Scientist: The target is the RutC family protein BU371 from Gammaproteobacteria: MNHIIETKDAPKPIGPYSQALKIDNFIILSGQIPIDVISNQIPENIAEQTYLVLKNIKLILVHAKFQVHNIIKTTVFTTDLKKINIINEIYKKFFIDNKSNFPARSCVEVQKLPKNVKIEIEAMAFKK

The starting design is an 83-residue minibinder: GEQDFRQLADFVERYIFSLDKEDLEEILNFYLKEMRAAGFDVDELRRLGEAALAEVSDERTRARLVEVRDYLIRRHEEERRRQ

Predicted starting complex, target first:
Amino acid sequence: MNHIIETKDAPKPIGPYSQALKIDNFIILSGQIPIDVISNQIPENIAEQTYLVLKNIKLILVHAKFQVHNIIKTTVFTTDLKKINIINEIYKKFFIDNKSNFPARSCVEVQKLPKNVKIEIEAMAFKK
Amino acid sequence: GEQDFRQLADFVERYIFSLDKEDLEEILNFYLKEMRAAGFDVDELRRLGEAALAEVSDERTRARLVEVRDYLIRRHEEERRRQ
């Protein structure tokens, strides 16, 4: 049974998509961008953007009764793959801080992302 | 907190010679922000930095870790004075 998941704690959709869809024990999140919902600002540097994107993913997951350790797959879209060591360090810290193993991951460079952000991450999660 | 410092130390040890200065500083400043939010002060940064340096025997690595420690302490003091 499909359930649309939406929380005010994460960025509101800026187009014709849902924040996430929950199907039984499985949830698929739309790609998140690093917008702070309180200040409505996007951090300048990619380290802060990476952390905020992952925080937005966590907020959606927690609202849907999932935890970070339930994430089984992420896809990282960045406009600057030369910064992968920065991205990886912040990404690693996020999962360690949340007591999670690392999910399966794809990481690709793209020419442009919405709102001229440097990083966007989508996630899939599963719990028994 | 102290976990943030441990993760930072591991990062520095792994990448201290392979990242350019701007990328290294971006990560250092990110970790400093996290540690300040957890209530770390300059005395705690000095204590943890001294402990980390005591475990390193390679002279080149020690020199770079001292630079990182001094950078973090200076940035922490600058941010405190702005409050």
């Amino acid at each position: 049974m499909n359930h649309i998941i939406e929380t005010k704690d994460a960025p509101k959709p800026i187009g014709p998509y849902s924040q996430a869809l929950k199907i039984d024990n499985f949830i698929i999140l739309s790609g998140q961008i690093p917008i702070d919902v309180i200040s409505n600002q996007i951090p300048e540097n990619i380290a802060e953007q990476t952390y905020l994107v992952l925080k937005n993913i966590k907020l959606i997951l927690v609202h849907a009764k999932f935890q970070v350790h339930n994430i089984i797959k992420t896809t990282v879209f960045t406009t600057d793959l030369k910064k992968i060591n920065i991205i990886n360090e912040i990404y690693k810290k996020f999962f360690i801080d949340n007591k999670s193993n690392f999910p399966a991951r794809s990481c690709v460079e793209v020419q442009k992302l919405p709102k001229n952000v440097k990083i966007e991450i989508e996630a899939m999660a599963f719990k028994k | 907190g102290e976990q943030d410092f441990r993760q930072l130390a591991d990062f520095v040890e792994r990448y201290i010679f392979s990242l350019d200065k701007e990328d290294l500083e971006e990560i250092l400043n990110f970790y400093l922000k996290e540690m300040r939010a957890a209530g770390f002060d300059v005395d705690e940064l000095r204590r943890l930095g001294e402990a980390a340096l005591a475990e390193v025997s390679d002279e080149r690595t020690r020199a770079r870790l001292v630079e990182v420690r001094d950078y973090l302490i200076r940035r922490h003091e600058e941010e405190r004075r702005r409050q």

Where do they meet?

Colleague: The binder's first two helices cover a mostly helical site, where target Ala47, Tyr51, Ile86 and Ile90 lie among the charged Glu48, Lys83, Glu89, Lys92, Lys93 and Asp97. Every structure and outcome here is predicted, with nothing measured.

Scientist: Does K33R/E34M make this binder stickier?

Colleague: Yes, it is predicted to be stickier, and becomes the parent sequence. On helix 2, Arg33 keeps the salt bridge to target Glu48 and adds packing against it. Met34 retains glutamate's contact with target Lys93 and also reaches Tyr51, whose ring plausibly suits a nonpolar neighbour. This round alone cannot divide the credit.

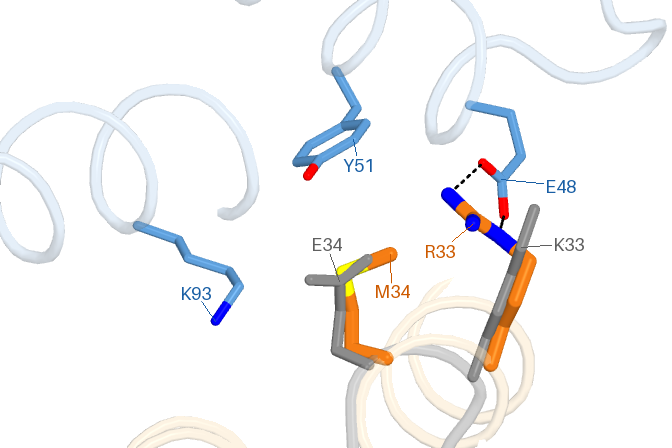
K33R/E34M beside target Glu48, Tyr51 and Lys93, with old side chains gray, new ones orange and target residues blue. Dashes in these pictures mark polar contacts in a single prediction; a bond that most other predictions lack is treated as absent in the text.

Scientist: True or false: F40M strengthens binding.

Colleague: True, predicted binding improves, so Met40 joins the parent sequence. Neither side chain at this loop position makes lasting contact with the target, so the contacts don't explain the gain.

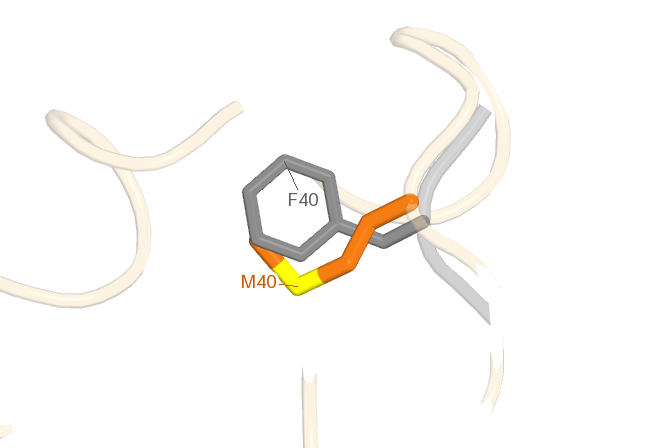
F40M, with no target residue close enough to draw.

Scientist: Does Y15N tighten or loosen the modelled complex?

Colleague: Neither appreciably, and the parent sequence stays. Tyr15, on helix 1, rests against target Asn85. Asparagine gives that up, while binder Arg14 gains a salt bridge to target Glu89. Either the ring matters little or the bridge compensates.

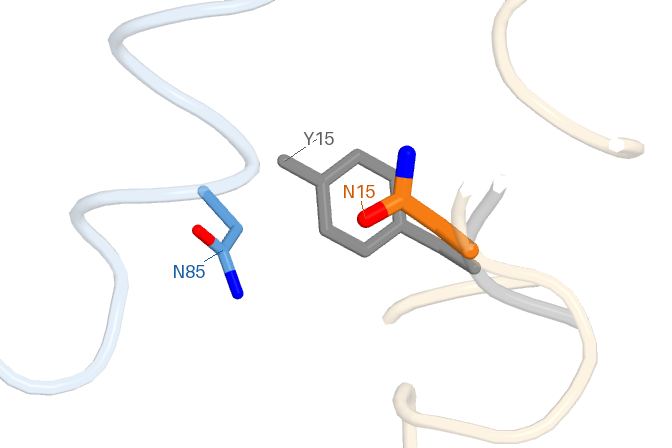
Y15N beside target Asn85.

Scientist: Is binding better after I27R/F30I, or not?

Colleague: Not. It's predicted to be far worse. In the parent sequence, these helix 2 residues cover much of the site: Ile27 lies against target Ile86 and Glu89, and Phe30 against target Glu48, Tyr51, Ile90 and Lys93. The variant cannot be placed reliably. Adding a charge and removing a broad ring probably spoils the hydrophobic fit.

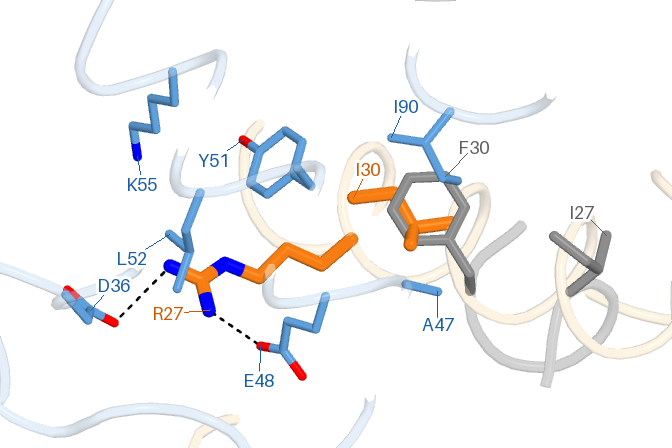
I27R/F30I with target residues including Ala47, Glu48, Tyr51 and Ile90.

Scientist: Should E13K/E44R go into affinity maturation?

Colleague: It's optional; predicted binding seems unaffected, and the pair is left out. These charge reversals, on helices 1 and 3, engage no target residue before or after.

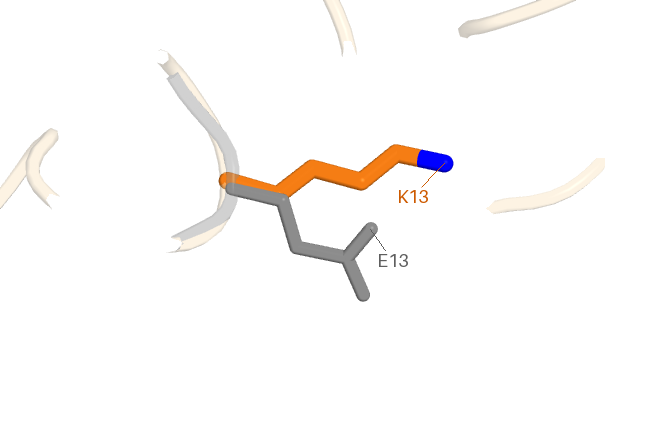
E13K, with no target residue near enough to show.

Scientist: Does Y15L/D23A make the binder stickier?

Colleague: No, far less sticky in the prediction. Ala23, on helix 2, still touches target Ile86 but loses aspartate's salt bridge to Lys83. The binder shifts, Leu15 meets target Glu89 instead of Asn85, and binder Asp4 and Gln7 lose their polar links to target Lys93. Since Y15N is tolerated, I suspect the missing Asp23 charge, though leucine could also encourage the shift.

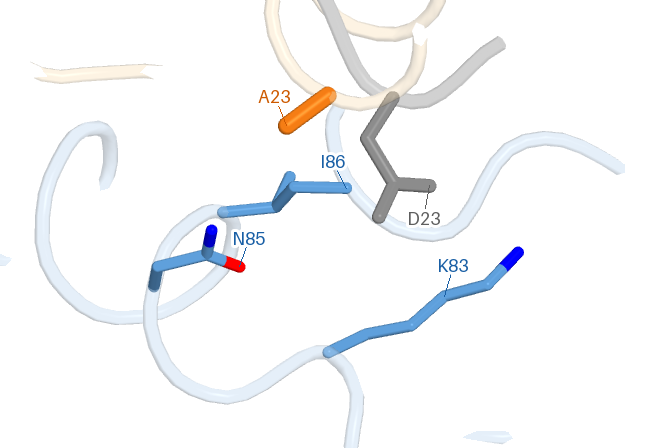
D23A beside target Lys83, Asn85 and Ile86.

Scientist: True or false: A38S strengthens binding.

Colleague: False; computed binding is essentially unchanged, so Ala38 stays. Neither alanine nor the more polar serine finds a steady target partner from this helix 2 position.

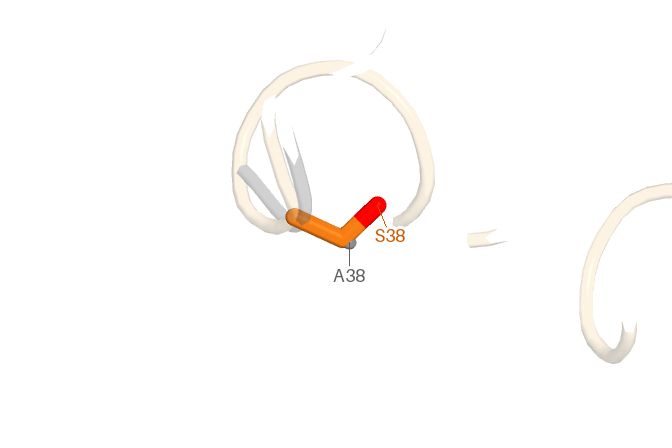
A38S, with no target residue within drawing range.

Scientist: In the model, does L19T/R33Y tighten or loosen the complex?

Colleague: It loosens it. Leu19, in a binder loop, only grazes target Asn85, and threonine loses even that. Tyr33 gives up arginine's salt bridge to target Glu48 and finds no replacement. Losing the charge pair seems the likelier cost, but the mutations aren't separated.

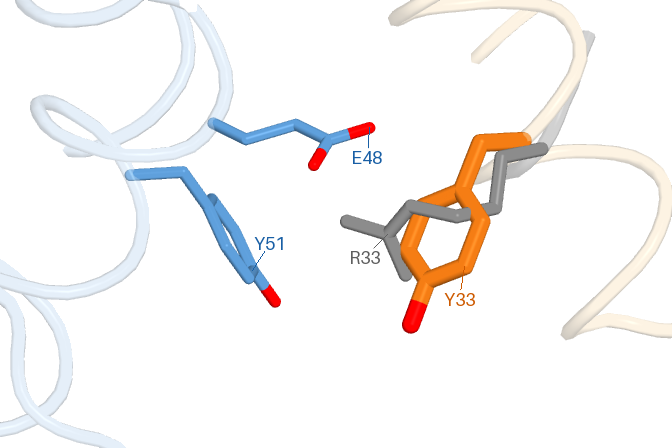
R33Y beside target Glu48 and Tyr51.

Scientist: Is binding better after D4L/E26S?

Colleague: No, it's expected to be far worse. Glu26, on helix 2, hydrogen-bonds to the backbone of target Ile46 and Ala47 and nestles against Asn45, Ala47 and Ile86. Serine, apparently too short, merely brushes Asn45 and Ala47. On helix 1, Leu4 removes a like-charge approach to target Asp97 but sacrifices the salt bridge to Lys93. Either mutation could be costly.

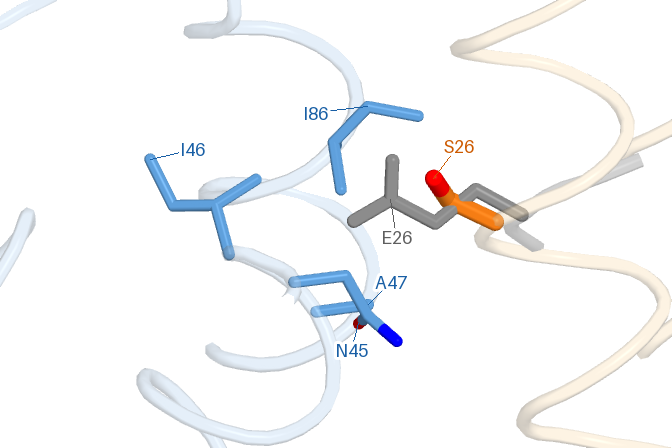
E26S beside target Asn45, Ile46, Ala47 and Ile86.

Scientist: Does R36M belong in affinity maturation?

Colleague: Optional; modelled binding seems unaffected, and Arg36 is kept. Although it sits on helix 2, neither it nor methionine holds a contact with the target.

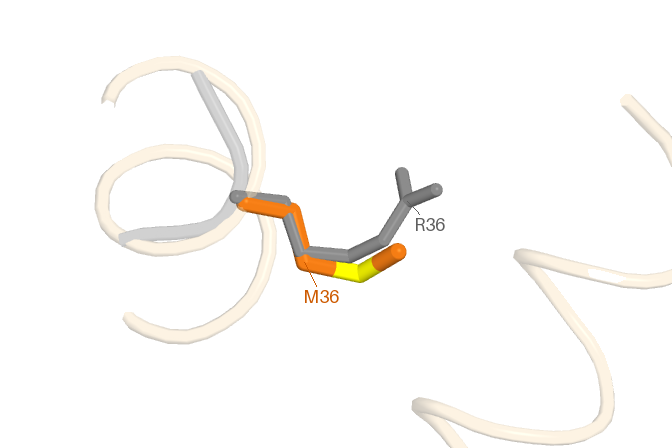
R36M, with no target residue close enough to draw.

Scientist: Does Y15K/R33K make the binder stickier?

Colleague: No, about equally sticky by prediction, so the parent sequence stands. Lys15 only skims target Asn85, where tyrosine lies against it, while Lys33 preserves the salt bridge to target Glu48. That suggests either positive side chain can serve at binder position 33.

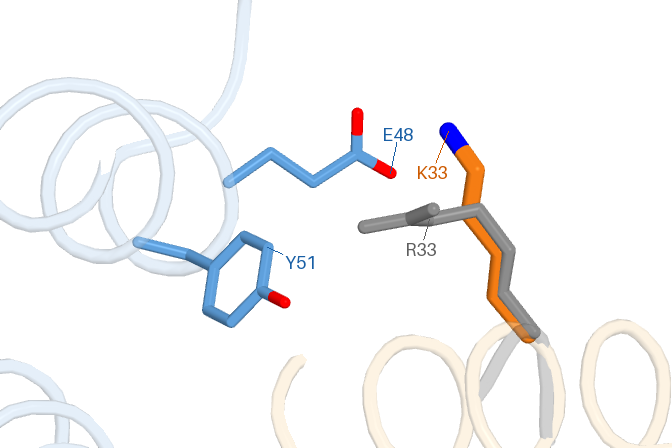
R33K beside target Glu48 and Tyr51.

Scientist: True or false: E50D strengthens binding.

Colleague: False; predicted binding hardly moves, and Glu50 remains. The mutation shortens an acidic side chain on helix 3 that has no steady target contact at either length.

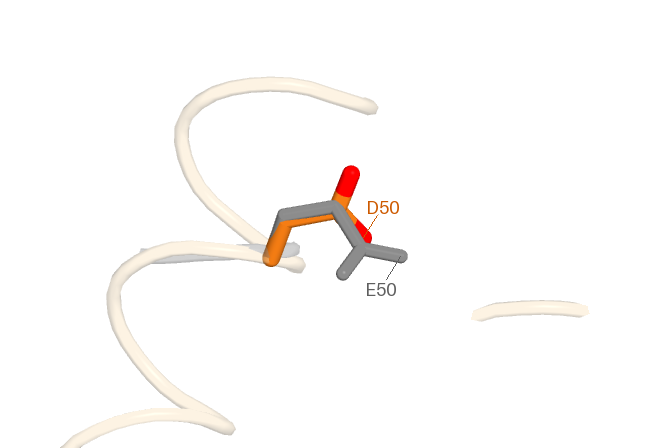
E50D, with no target residue near enough to show.

Scientist: Does M34E tighten or loosen the modelled complex?

Colleague: It loosens it. The restored glutamate still lies against target Lys93 but loses Tyr51, and binder Gln7 loses its hydrogen bond to target Lys93. Added packing by binder Asp23 and Ile27 evidently doesn't compensate. This reversal isolates a benefit of Met34, probably from setting its nonpolar chain against the target's ring.

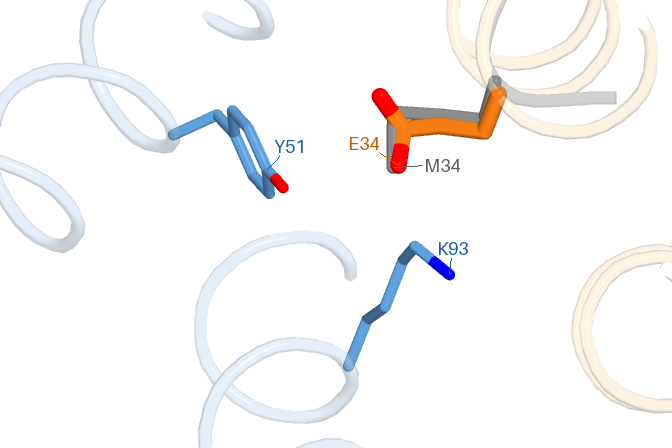
M34E beside target Tyr51 and Lys93.

Scientist: Is binding better after D23Q/Y31R, or not?

Colleague: Not. The prediction is far worse. Neutral Gln23 keeps touching target Ile86 but loses the bridge to Lys83. Tyr31, on helix 2, hydrogen-bonds to target Glu89 and lies along Glu89 and Lys93; arginine instead pairs with target Glu48, with the binder docked differently. A new salt bridge apparently need not repay the loss of the original arrangement.

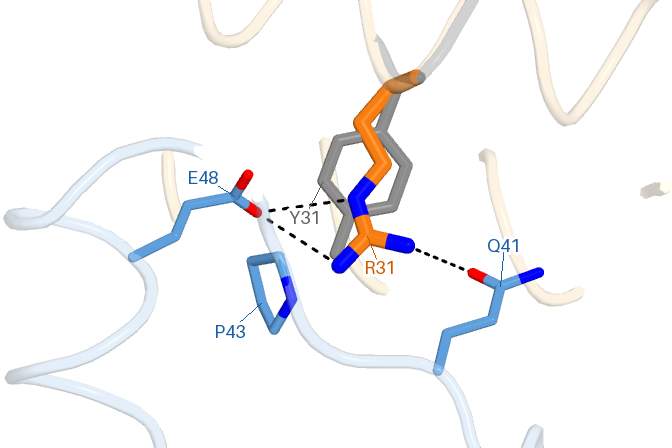
Y31R near target Gln41, Pro43 and Glu48, with the old binder laid onto the new pose.

Scientist: Should F11Q/F30K go into affinity maturation?

Colleague: No; it seems to undermine predicted binding severely. It removes the helix 1 ring resting on target Glu89 and puts a charge where binder Phe30 meets target Tyr51 and Ile90. No trustworthy placement emerges, so the new contacts are unknown. Both rounds replacing Phe30 end this way, which implicates it, though each includes another mutation.

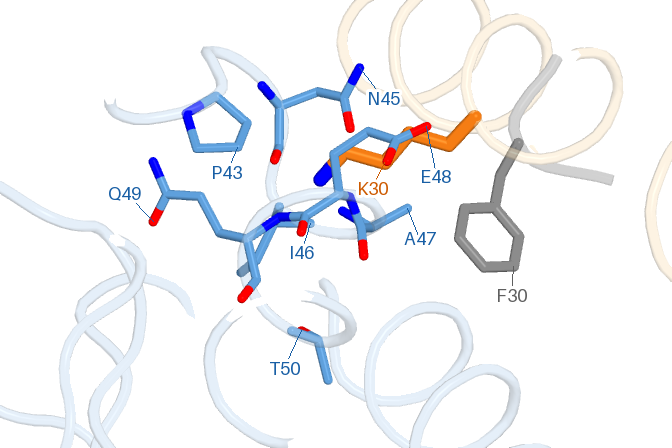
F30K laid onto the earlier design's pose, near target residues including Ile46, Ala47 and Glu48.

Scientist: Does E26T/R33H make the binder stickier?

Colleague: No, it's modelled as less sticky. Thr26 still touches target Asn45 and Ile86 but loses glutamate's backbone hydrogen bonds. His33, shorter than arginine and mostly neutral, drops the bridge to target Glu48. Both losses may contribute.

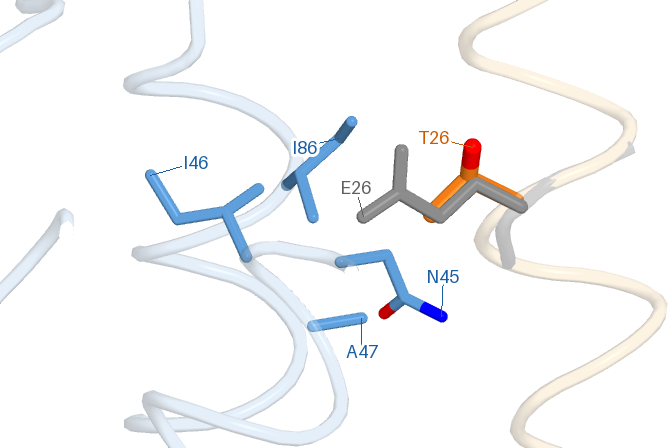
E26T beside target Asn45, Ile46, Ala47 and Ile86.

Scientist: Which design comes out best overall?

Colleague: The one carrying K33R/E34M/F40M: GEQDFRQLADFVERYIFSLDKEDLEEILNFYLRMMRAAGMDVDELRRLGEAALAEVSDERTRARLVEVRDYLIRRHEEERRRQ

It is predicted to bind far better than the starting design, with moderate confidence in the modelled interface.

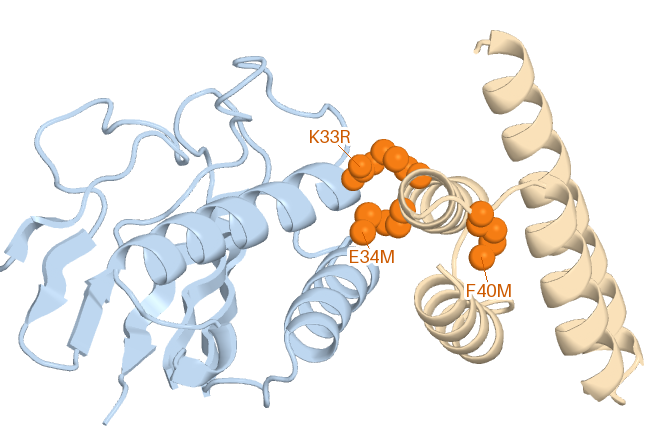
The final complex, target pale blue and binder pale orange, with the K33R/E34M/F40M side chains as orange spheres.

Scientist: So what does this target want from a binder?

Colleague: The predictions favor an interface carried by helix 2, with a nonpolar centre: Ile27 against target Ile86, aromatic Phe30 against target Tyr51 and Ile90, and Met34 reaching target Tyr51. Tyr31 adds a ring and a hydrogen bond at target Glu89.

Around that centre, they favor an acid at binder position 23 for target Lys83, glutamate's reach at 26 for the target backbone, and arginine or lysine at 33 for target Glu48. On helix 1, Asp4 and Gln7 engage target Lys93, and Phe11 rests on target Glu89. Most of these preferences are inferred from paired mutations; only Met34 and the unexplained Met40 show a benefit individually.

Binder position 15 tolerates asparagine or lysine, and the mutations tried at 13, 36, 38, 44 and 50 make little difference. The predictions argue against putting charges into the nonpolar centre, shortening Glu26, or neutralizing the salt-bridge partners around the rim.